The starting design is a nanobody modelled against a SpoIIAA-like protein. Its CDR1 and CDR2 loops sit on one target helix, while CDR3 reaches across to a second helix and the adjoining loop.

Target: MVHVKDSKGLYEIKFDSTRRICYEKNSGFWRKEDIERYHDDYVKKVSHEFNGKPWAVCCDLRGYKTSNINEEMEKHTQWKVNSGMCCAAIIVSDTIVKMQLNKASGGKYPQMAFTSEQEADEWLRSKGF

Starting nanobody: DVQLVESGGGLVQAGGSLRLSCAASGFTFSDYIMYWGRQAPGKGREWVSGISSDGDLTAYASSVKGRFTISRDNAKNTLYLQMNNLKPEDTALYYCVKSDIIIKGGFLYYTGPPYWGQGTQVTVSS

Here is the predicted structure of the unmutated complex.
Amino acid sequence: MVHVKDSKGLYEIKFDSTRRICYEKNSGFWRKEDIERYHDDYVKKVSHEFNGKPWAVCCDLRGYKTSNINEEMEKHTQWKVNSGMCCAAIIVSDTIVKMQLNKASGGKYPQMAFTSEQEADEWLRSKGF
Amino acid sequence: DVQLVESGGGLVQAGGSLRLSCAASGFTFSDYIMYWGRQAPGKGREWVSGISSDGDLTAYASSVKGRFTISRDNAKNTLYLQMNNLKPEDTALYYCVKSDIIIKGGFLYYTGPPYWGQGTQVTVSS
């Protein structure tokens, strides 16, 4: 099982090869160098699990903050899609944030926001993961 | 440069109504989720209501649901709270709050800590 812990403690990435879900727990305040390190860890330590097959993300963002890295995060997300990511469940703590994310995400790829881990997992199962 | 200036508070009898306004400047108001919060005497701050950046989505604390209505006018950079059927327990300093994030293209972008205005006092007498 691939399990990556950030050297600065900002993220944790676990790939469940049975369900083909990449679990992320992201926290703290991210700058450009942090997302560059996060992406590099994905490329070097996680991507060998993808094997050209569909996979999903379950990403816990309840502790996550960032500013001034919009372009880098968008590039990383596009890289994930190009690598076979077909569903993303996003866990947030704020109901209005959840609702607005769900309204805003309606065309680029299947993304759904939730305020609980249980709801996110149920949704991923409904998508075949 | 962020400014949030609340107005419309005052003294009102139980069962009455007030409409609060919040004039926003120093940021692109239409990009942000906005909130009303309040702080009763001797208590911590509590979330009252929230509204999405375009105004279409709203949520309320259970204690105010059905009595309070949040709205916004993005052309005027103004947030509103219509408060009906006021109760003595609604007595508090009411704050306009700018969220700490924006949402674009399905992504969260943190823009700094939440910003709270100075507040406007609402006092509901029995």

All structures and shifts in binding are computed predictions, unconfirmed by experiment. Numbering is sequential along each chain, and residues are the nanobody's unless assigned to the target.

Ile33, Leu57, Ala59, Ile101, Ile103 and Leu108 cover the target helix from Ile96 to Lys103. Tyr35 and Ser53 hydrogen-bond to target Asp94 and Gln100 respectively, while Asp54 and Asp56 form salt bridges with target Lys103. Phe107, Tyr109 and Tyr110 meet the second helix and loop. Each trial modifies the best design so far, called the template.

## Trial 1

Isoleucine is tried in place of Gly50, leucine of Ile51, phenylalanine of Gly106 and leucine of Tyr109. The first three original residues only graze the target; Tyr109 rests on target Asn70. The predicted loss is large, and no reliable pose emerges to identify a cause.

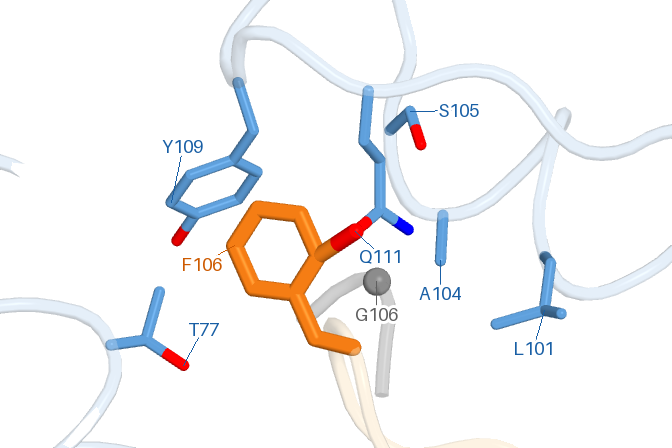
Phenylalanine (orange) in place of Gly106 (gray), with target Leu101, Ala104 and Gln111 (blue). These views use one predicted model apiece and draw its polar contacts as dashes; the text follows the consensus of the predictions, so the two can differ.

## Trial 2

Tyrosine stands in place of Gly50, beside target Ile96, and tryptophan in place of Tyr110, which contacts target Phe29 and Lys65 and pairs backbones with target Thr66. The pair is predicted to be strongly deleterious. The pose is uncertain, but either larger side chain might crowd its surroundings.

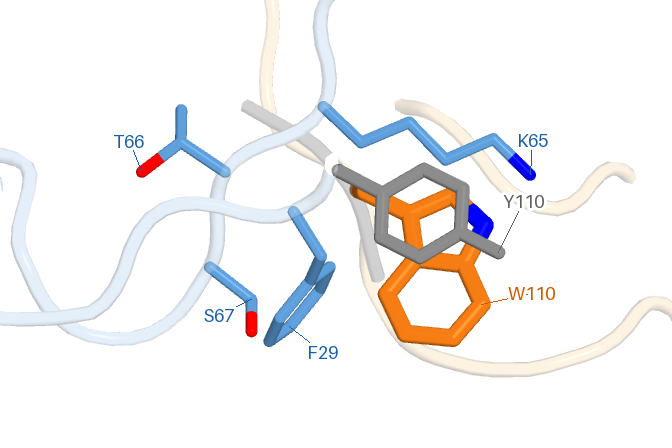
Tryptophan in place of Tyr110, with target Phe29, Lys65 and Thr66.

## Trial 3

Aspartate in place of Ile33 accompanies lysine in place of Ser52. Ile33 lies against target Ile96, Val97 and Gln100, a patch Ser52 skims. A large predicted loss follows, without a dependable pose. Burying charges against this mostly nonpolar surface is plausibly costly.

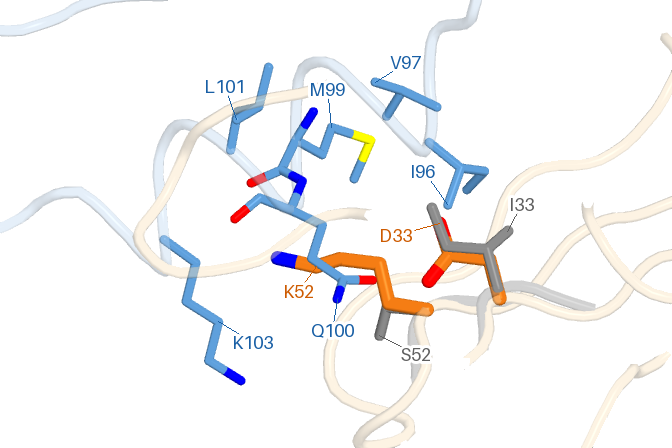
Aspartate and lysine in place of Ile33 and Ser52, overlaid on the template pose near target Ile96, Val97 and Gln100.

## Trial 4

Leucine goes in place of Ile51, marginal to target Ile96, and isoleucine in place of Tyr109, which rests on target Asn70. The result is a predicted gain, and both changes enter the template. Leu51 remains peripheral, Ile109 contacts target Asn68 and Asn70, and the Lys104 backbone gains a hydrogen bond to target Asn70. CDR3 may sit more snugly, although neither change is isolated.

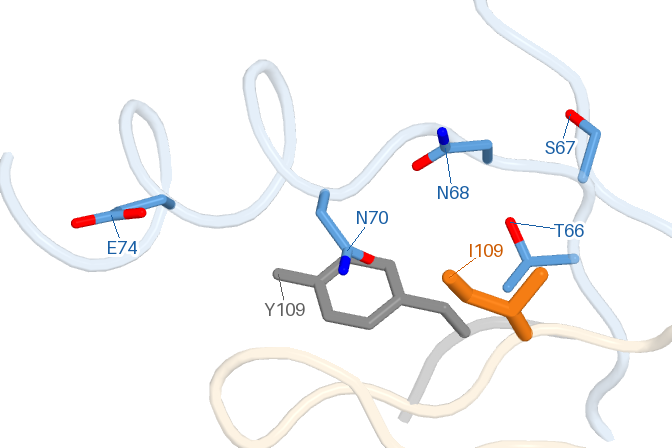
Isoleucine in place of Tyr109, with target Asn68 and Asn70.

## Trial 5

This trial puts tyrosine in place of Thr58, arginine of Lys104, glutamine of Gly106 and tyrosine of Leu108. Thr58 and Gly106 make scant contact, the Lys104 backbone bonds to target Asn70, and Leu108 meets target Leu101. The set is predicted to be beneficial and is carried forward.

Gln106 lies against target Tyr109 and hydrogen-bonds to its backbone, while its own backbone bonds to target Gln111. Tyr108 spans target Tyr64 and Leu101, and Phe107 now reaches target Tyr109. Tyr58 stays marginal, Arg104 loses the backbone bond, and Ala59 leaves target Ile96. The broader CDR3 footprint probably outweighs these losses.

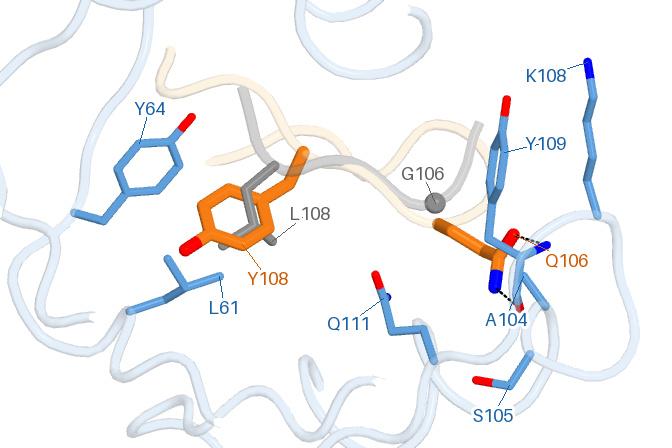
Tyrosine and glutamine in place of Leu108 and Gly106, with target Tyr64, Tyr109 and Gln111.

## Trial 6

The sole change is threonine in place of Gln106, the partner of target Tyr109 and Gln111. It brings a large predicted loss. Thr106 hardly reaches the target, both hydrogen bonds disappear, and Phe107, Tyr108 and Ile109 all lose packing. Glutamine's length apparently lets it anchor this stretch of CDR3 as a short, branched side chain cannot.

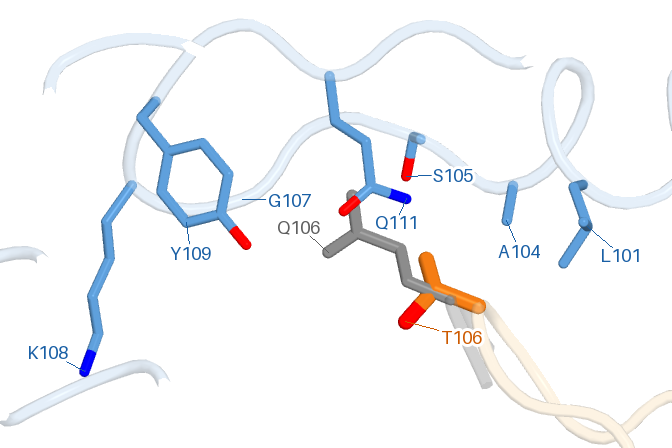
Threonine in place of Gln106, with target Ala104, Tyr109 and Gln111.

## Trial 7

Phenylalanine appears in place of Ile33, glutamate of Gly105, histidine of Phe107 and arginine of Tyr110. Gly105 brushes target Leu101 and Ala104; the others pack against the target's helices and loop, Phe107 around target Met73. The combination is predicted to be strongly deleterious and yields no trustworthy pose. Added polarity near hydrophobic surfaces may contribute.

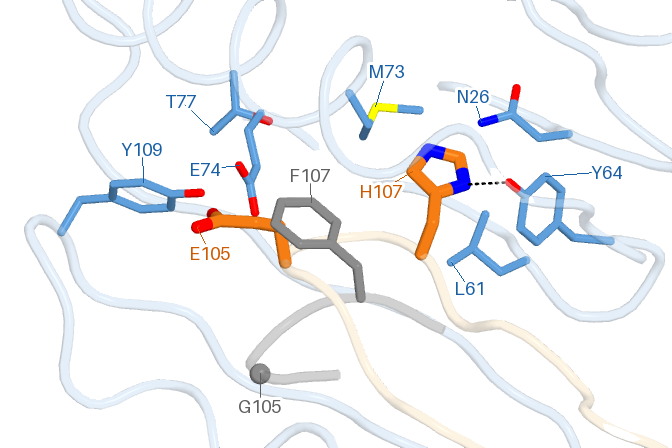
Histidine and glutamate in place of Phe107 and Gly105, with target Tyr64, Met73 and Glu74.

## Trial 8

Phenylalanine in place of Ile33 is paired with lysine in place of Ser53. Both original residues engage target Gln100, the serine through backbone and side-chain hydrogen bonds. Predicted binding falls steeply, leaving the pose unresolved. There may be too little room against the helix for the added bulk.

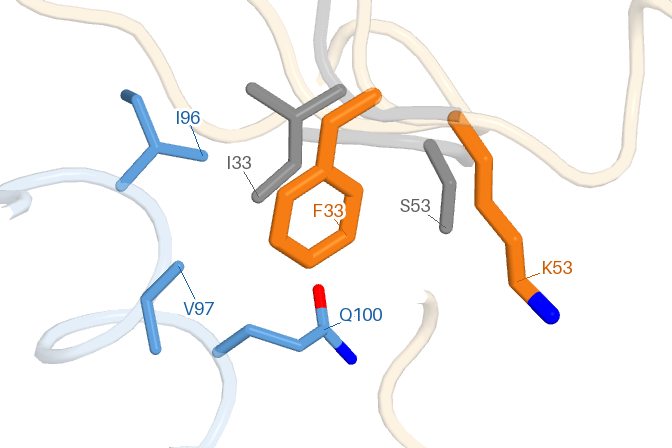
Phenylalanine and lysine in place of Ile33 and Ser53, with target Ile96, Val97 and Gln100.

## Trial 9

Tryptophan is tested in place of Leu51, which only grazes target Ile96. This alone causes a large predicted loss, with no reliable pose. Interface contacts do not explain it; the bulky ring may disturb the nanobody's own packing beneath CDR2.

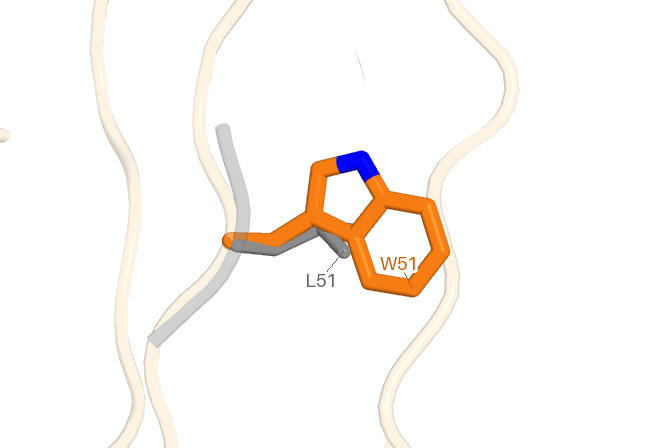
Tryptophan in place of Leu51, overlaid on the template pose, with no target residue close enough to draw.

## Trial 10

Leucine goes in place of both Ile33 and Tyr110, glycine of Ser52 and phenylalanine of Tyr58. Ile33 covers the target's Ile96 patch and Tyr110 its Phe29 and Lys65, while the others are peripheral. The changes are predicted to be highly deleterious, and no pose is credible. Reshaping two packing sites together may be responsible.

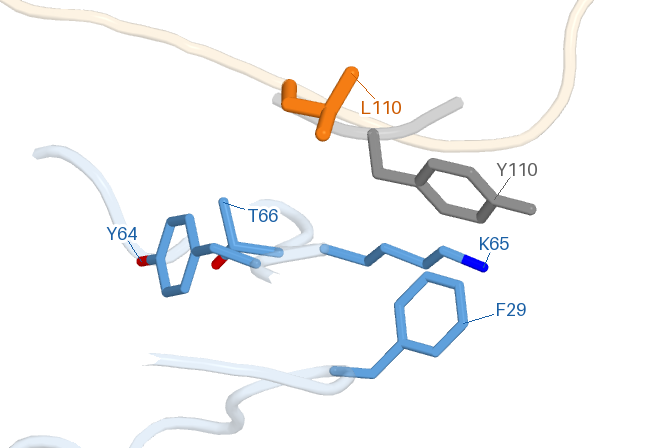
Leucine in place of Tyr110, with target Phe29, Lys65 and Thr66.

## Trial 11

Threonine stands in place of Gly50, leucine of Ile103, phenylalanine of Tyr108 and proline of Ile109. Gly50 borders target Ile96, Ile103 and Tyr108 share target Leu101, and Ile109 touches target Asn68 and Asn70. A large loss is predicted, without a settled pose. Proline could distort CDR3, but the other changes cannot be excluded.

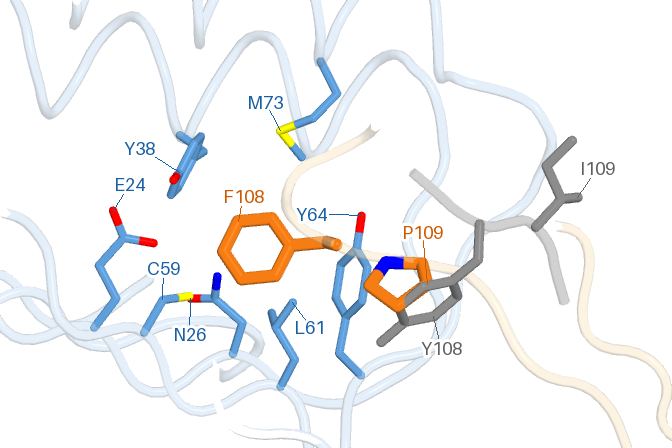
Phenylalanine and proline in place of Tyr108 and Ile109, overlaid on the template pose near target Leu61, Tyr64 and Met73.

## Trial 12

The changes are phenylalanine in place of Tyr35, leucine of Gly50, lysine of Leu57 and arginine of Tyr110. The original residues adjoin target Asp94, Ile96, Met99 and Phe29, respectively. The outcome is a predicted loss, and the nanobody adopts a different pose. Phe35, lacking the hydroxyl, trades target Asp94 for target Ile96 and Gln100. Leu50 and Lys57 meet target Lys103, while Arg110 holds target Thr66 but not target Phe29 or Lys65. The new contacts seemingly fail to compensate.

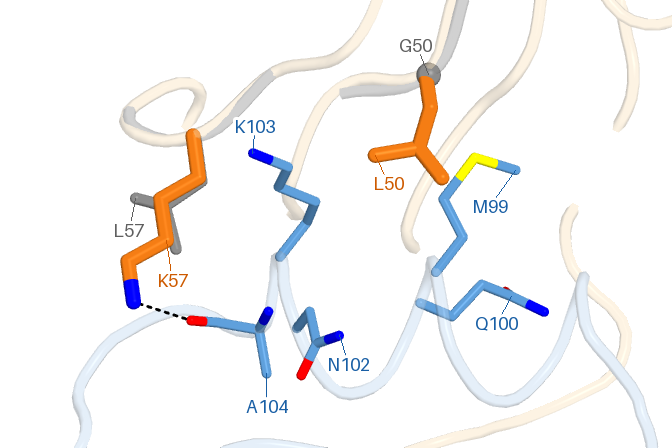
Lysine and leucine in place of Leu57 and Gly50, with the template overlaid on the new pose near target Met99, Lys103 and Ala104.

## Trial 13

Leucine is tried in place of Ile33, phenylalanine of Ile101, and tyrosine of both Phe107 and Ile109. The first two original residues share target Val97, and the latter two target Asn70. The set is predicted to be strongly deleterious. With no dependable pose, crowding around target Val97 is only a possibility.

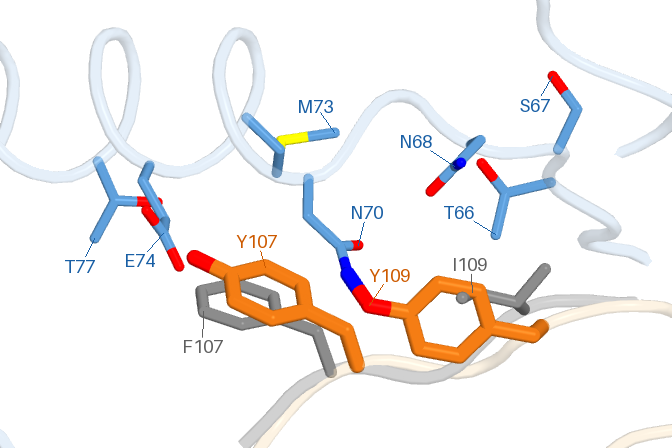
Tyrosines in place of Phe107 and Ile109, with target Asn68, Asn70 and Met73.

## Trial 14

Alanine in place of Tyr108 removes the ring lying against target Tyr64 and Leu101. The predicted loss is large. Ala108 makes only glancing contact, Ile103 leaves target Val97, and Phe107 leaves target Asn70 and Tyr109, although Gln106 gains packing against target Gln111. The ring probably both fills space and supports its neighbours.

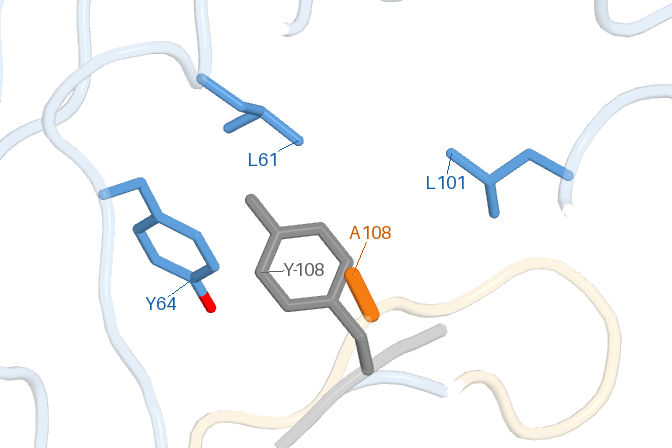
Alanine in place of Tyr108, with target Leu61, Tyr64 and Leu101.

## Trial 15

Leucine goes in place of both Asp54 and Phe107, histidine of Arg104 and glutamine of Tyr110. These residues respectively pair with target Lys103, cover target Met73, skim target Asn70 and contact target Phe29 and Lys65. Together the changes give a large predicted loss. His104 hydrogen-bonds to target Asn70, but the Asp54 salt bridge is gone, Leu107 misses target Tyr109, and Gln110 keeps only the backbone pairing. Lost charge pairing and aromatic packing likely dominate.

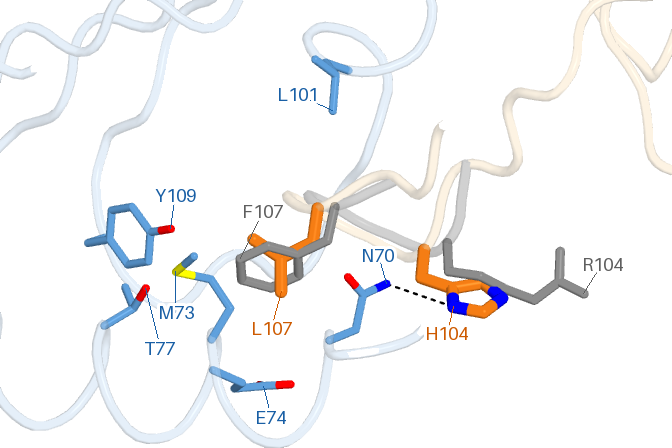
Leucine and histidine in place of Phe107 and Arg104, with target Asn70, Met73 and Tyr109.

## Trial 16

Tyrosine in place of Ile109, which contacts target Asn68 and Asn70, restores the starting residue. The change is predicted to be beneficial and is kept. Tyr109 now lies along target Thr66, Ser67 and Asn68, and Phe107 gains target Thr77. The remodelled CDR3 may seat this ring differently than at the start, suggesting that a residue's value depends on its neighbours.

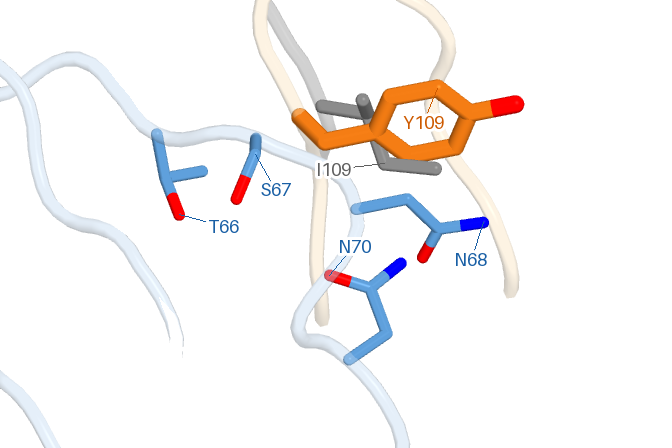
Tyrosine in place of Ile109, with target Thr66, Ser67, Asn68 and Asn70.

## What the predictions favor

The best design comes from trial 16 and shows a large predicted gain over the start, with a confidently modelled interface. It carries Leu51, Tyr58, Arg104, Gln106 and Tyr108.

Final nanobody: DVQLVESGGGLVQAGGSLRLSCAASGFTFSDYIMYWGRQAPGKGREWVSGLSSDGDLYAYASSVKGRFTISRDNAKNTLYLQMNNLKPEDTALYYCVKSDIIIRGQFYYYTGPPYWGQGTQVTVSS

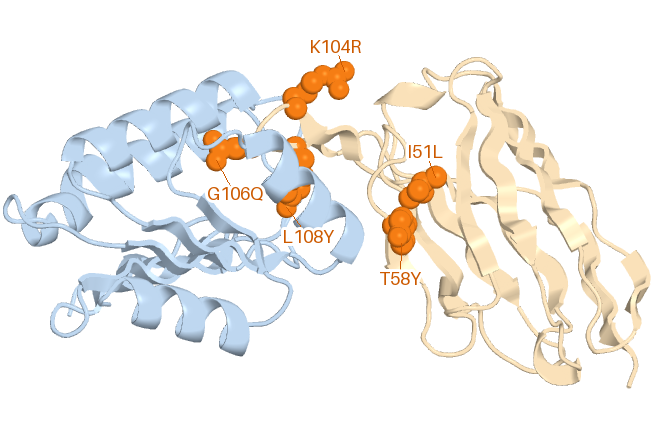
The final complex, with the target pale blue, the nanobody pale orange and changed side chains as orange spheres.

Against the target helix spanning Ile96 to Lys103, the predictions favor aliphatic side chains at nanobody positions 33, 57, 101 and 103, bordered by hydrogen bonds from Tyr35 and Ser53 and acidic residues at 54 and 56. In CDR3 they favor glutamine's long polar reach at 106, followed by aromatic rings from 107 to 110, with the backbone of 110 paired to target Thr66.

Single changes support Gln106, Tyr108 and Tyr109 and argue against tryptophan at 51. Enlarging Gly50, replacing Ile33 or Tyr110, and adding charge near the hydrophobic contacts also appear best avoided, though that evidence comes only from combined changes.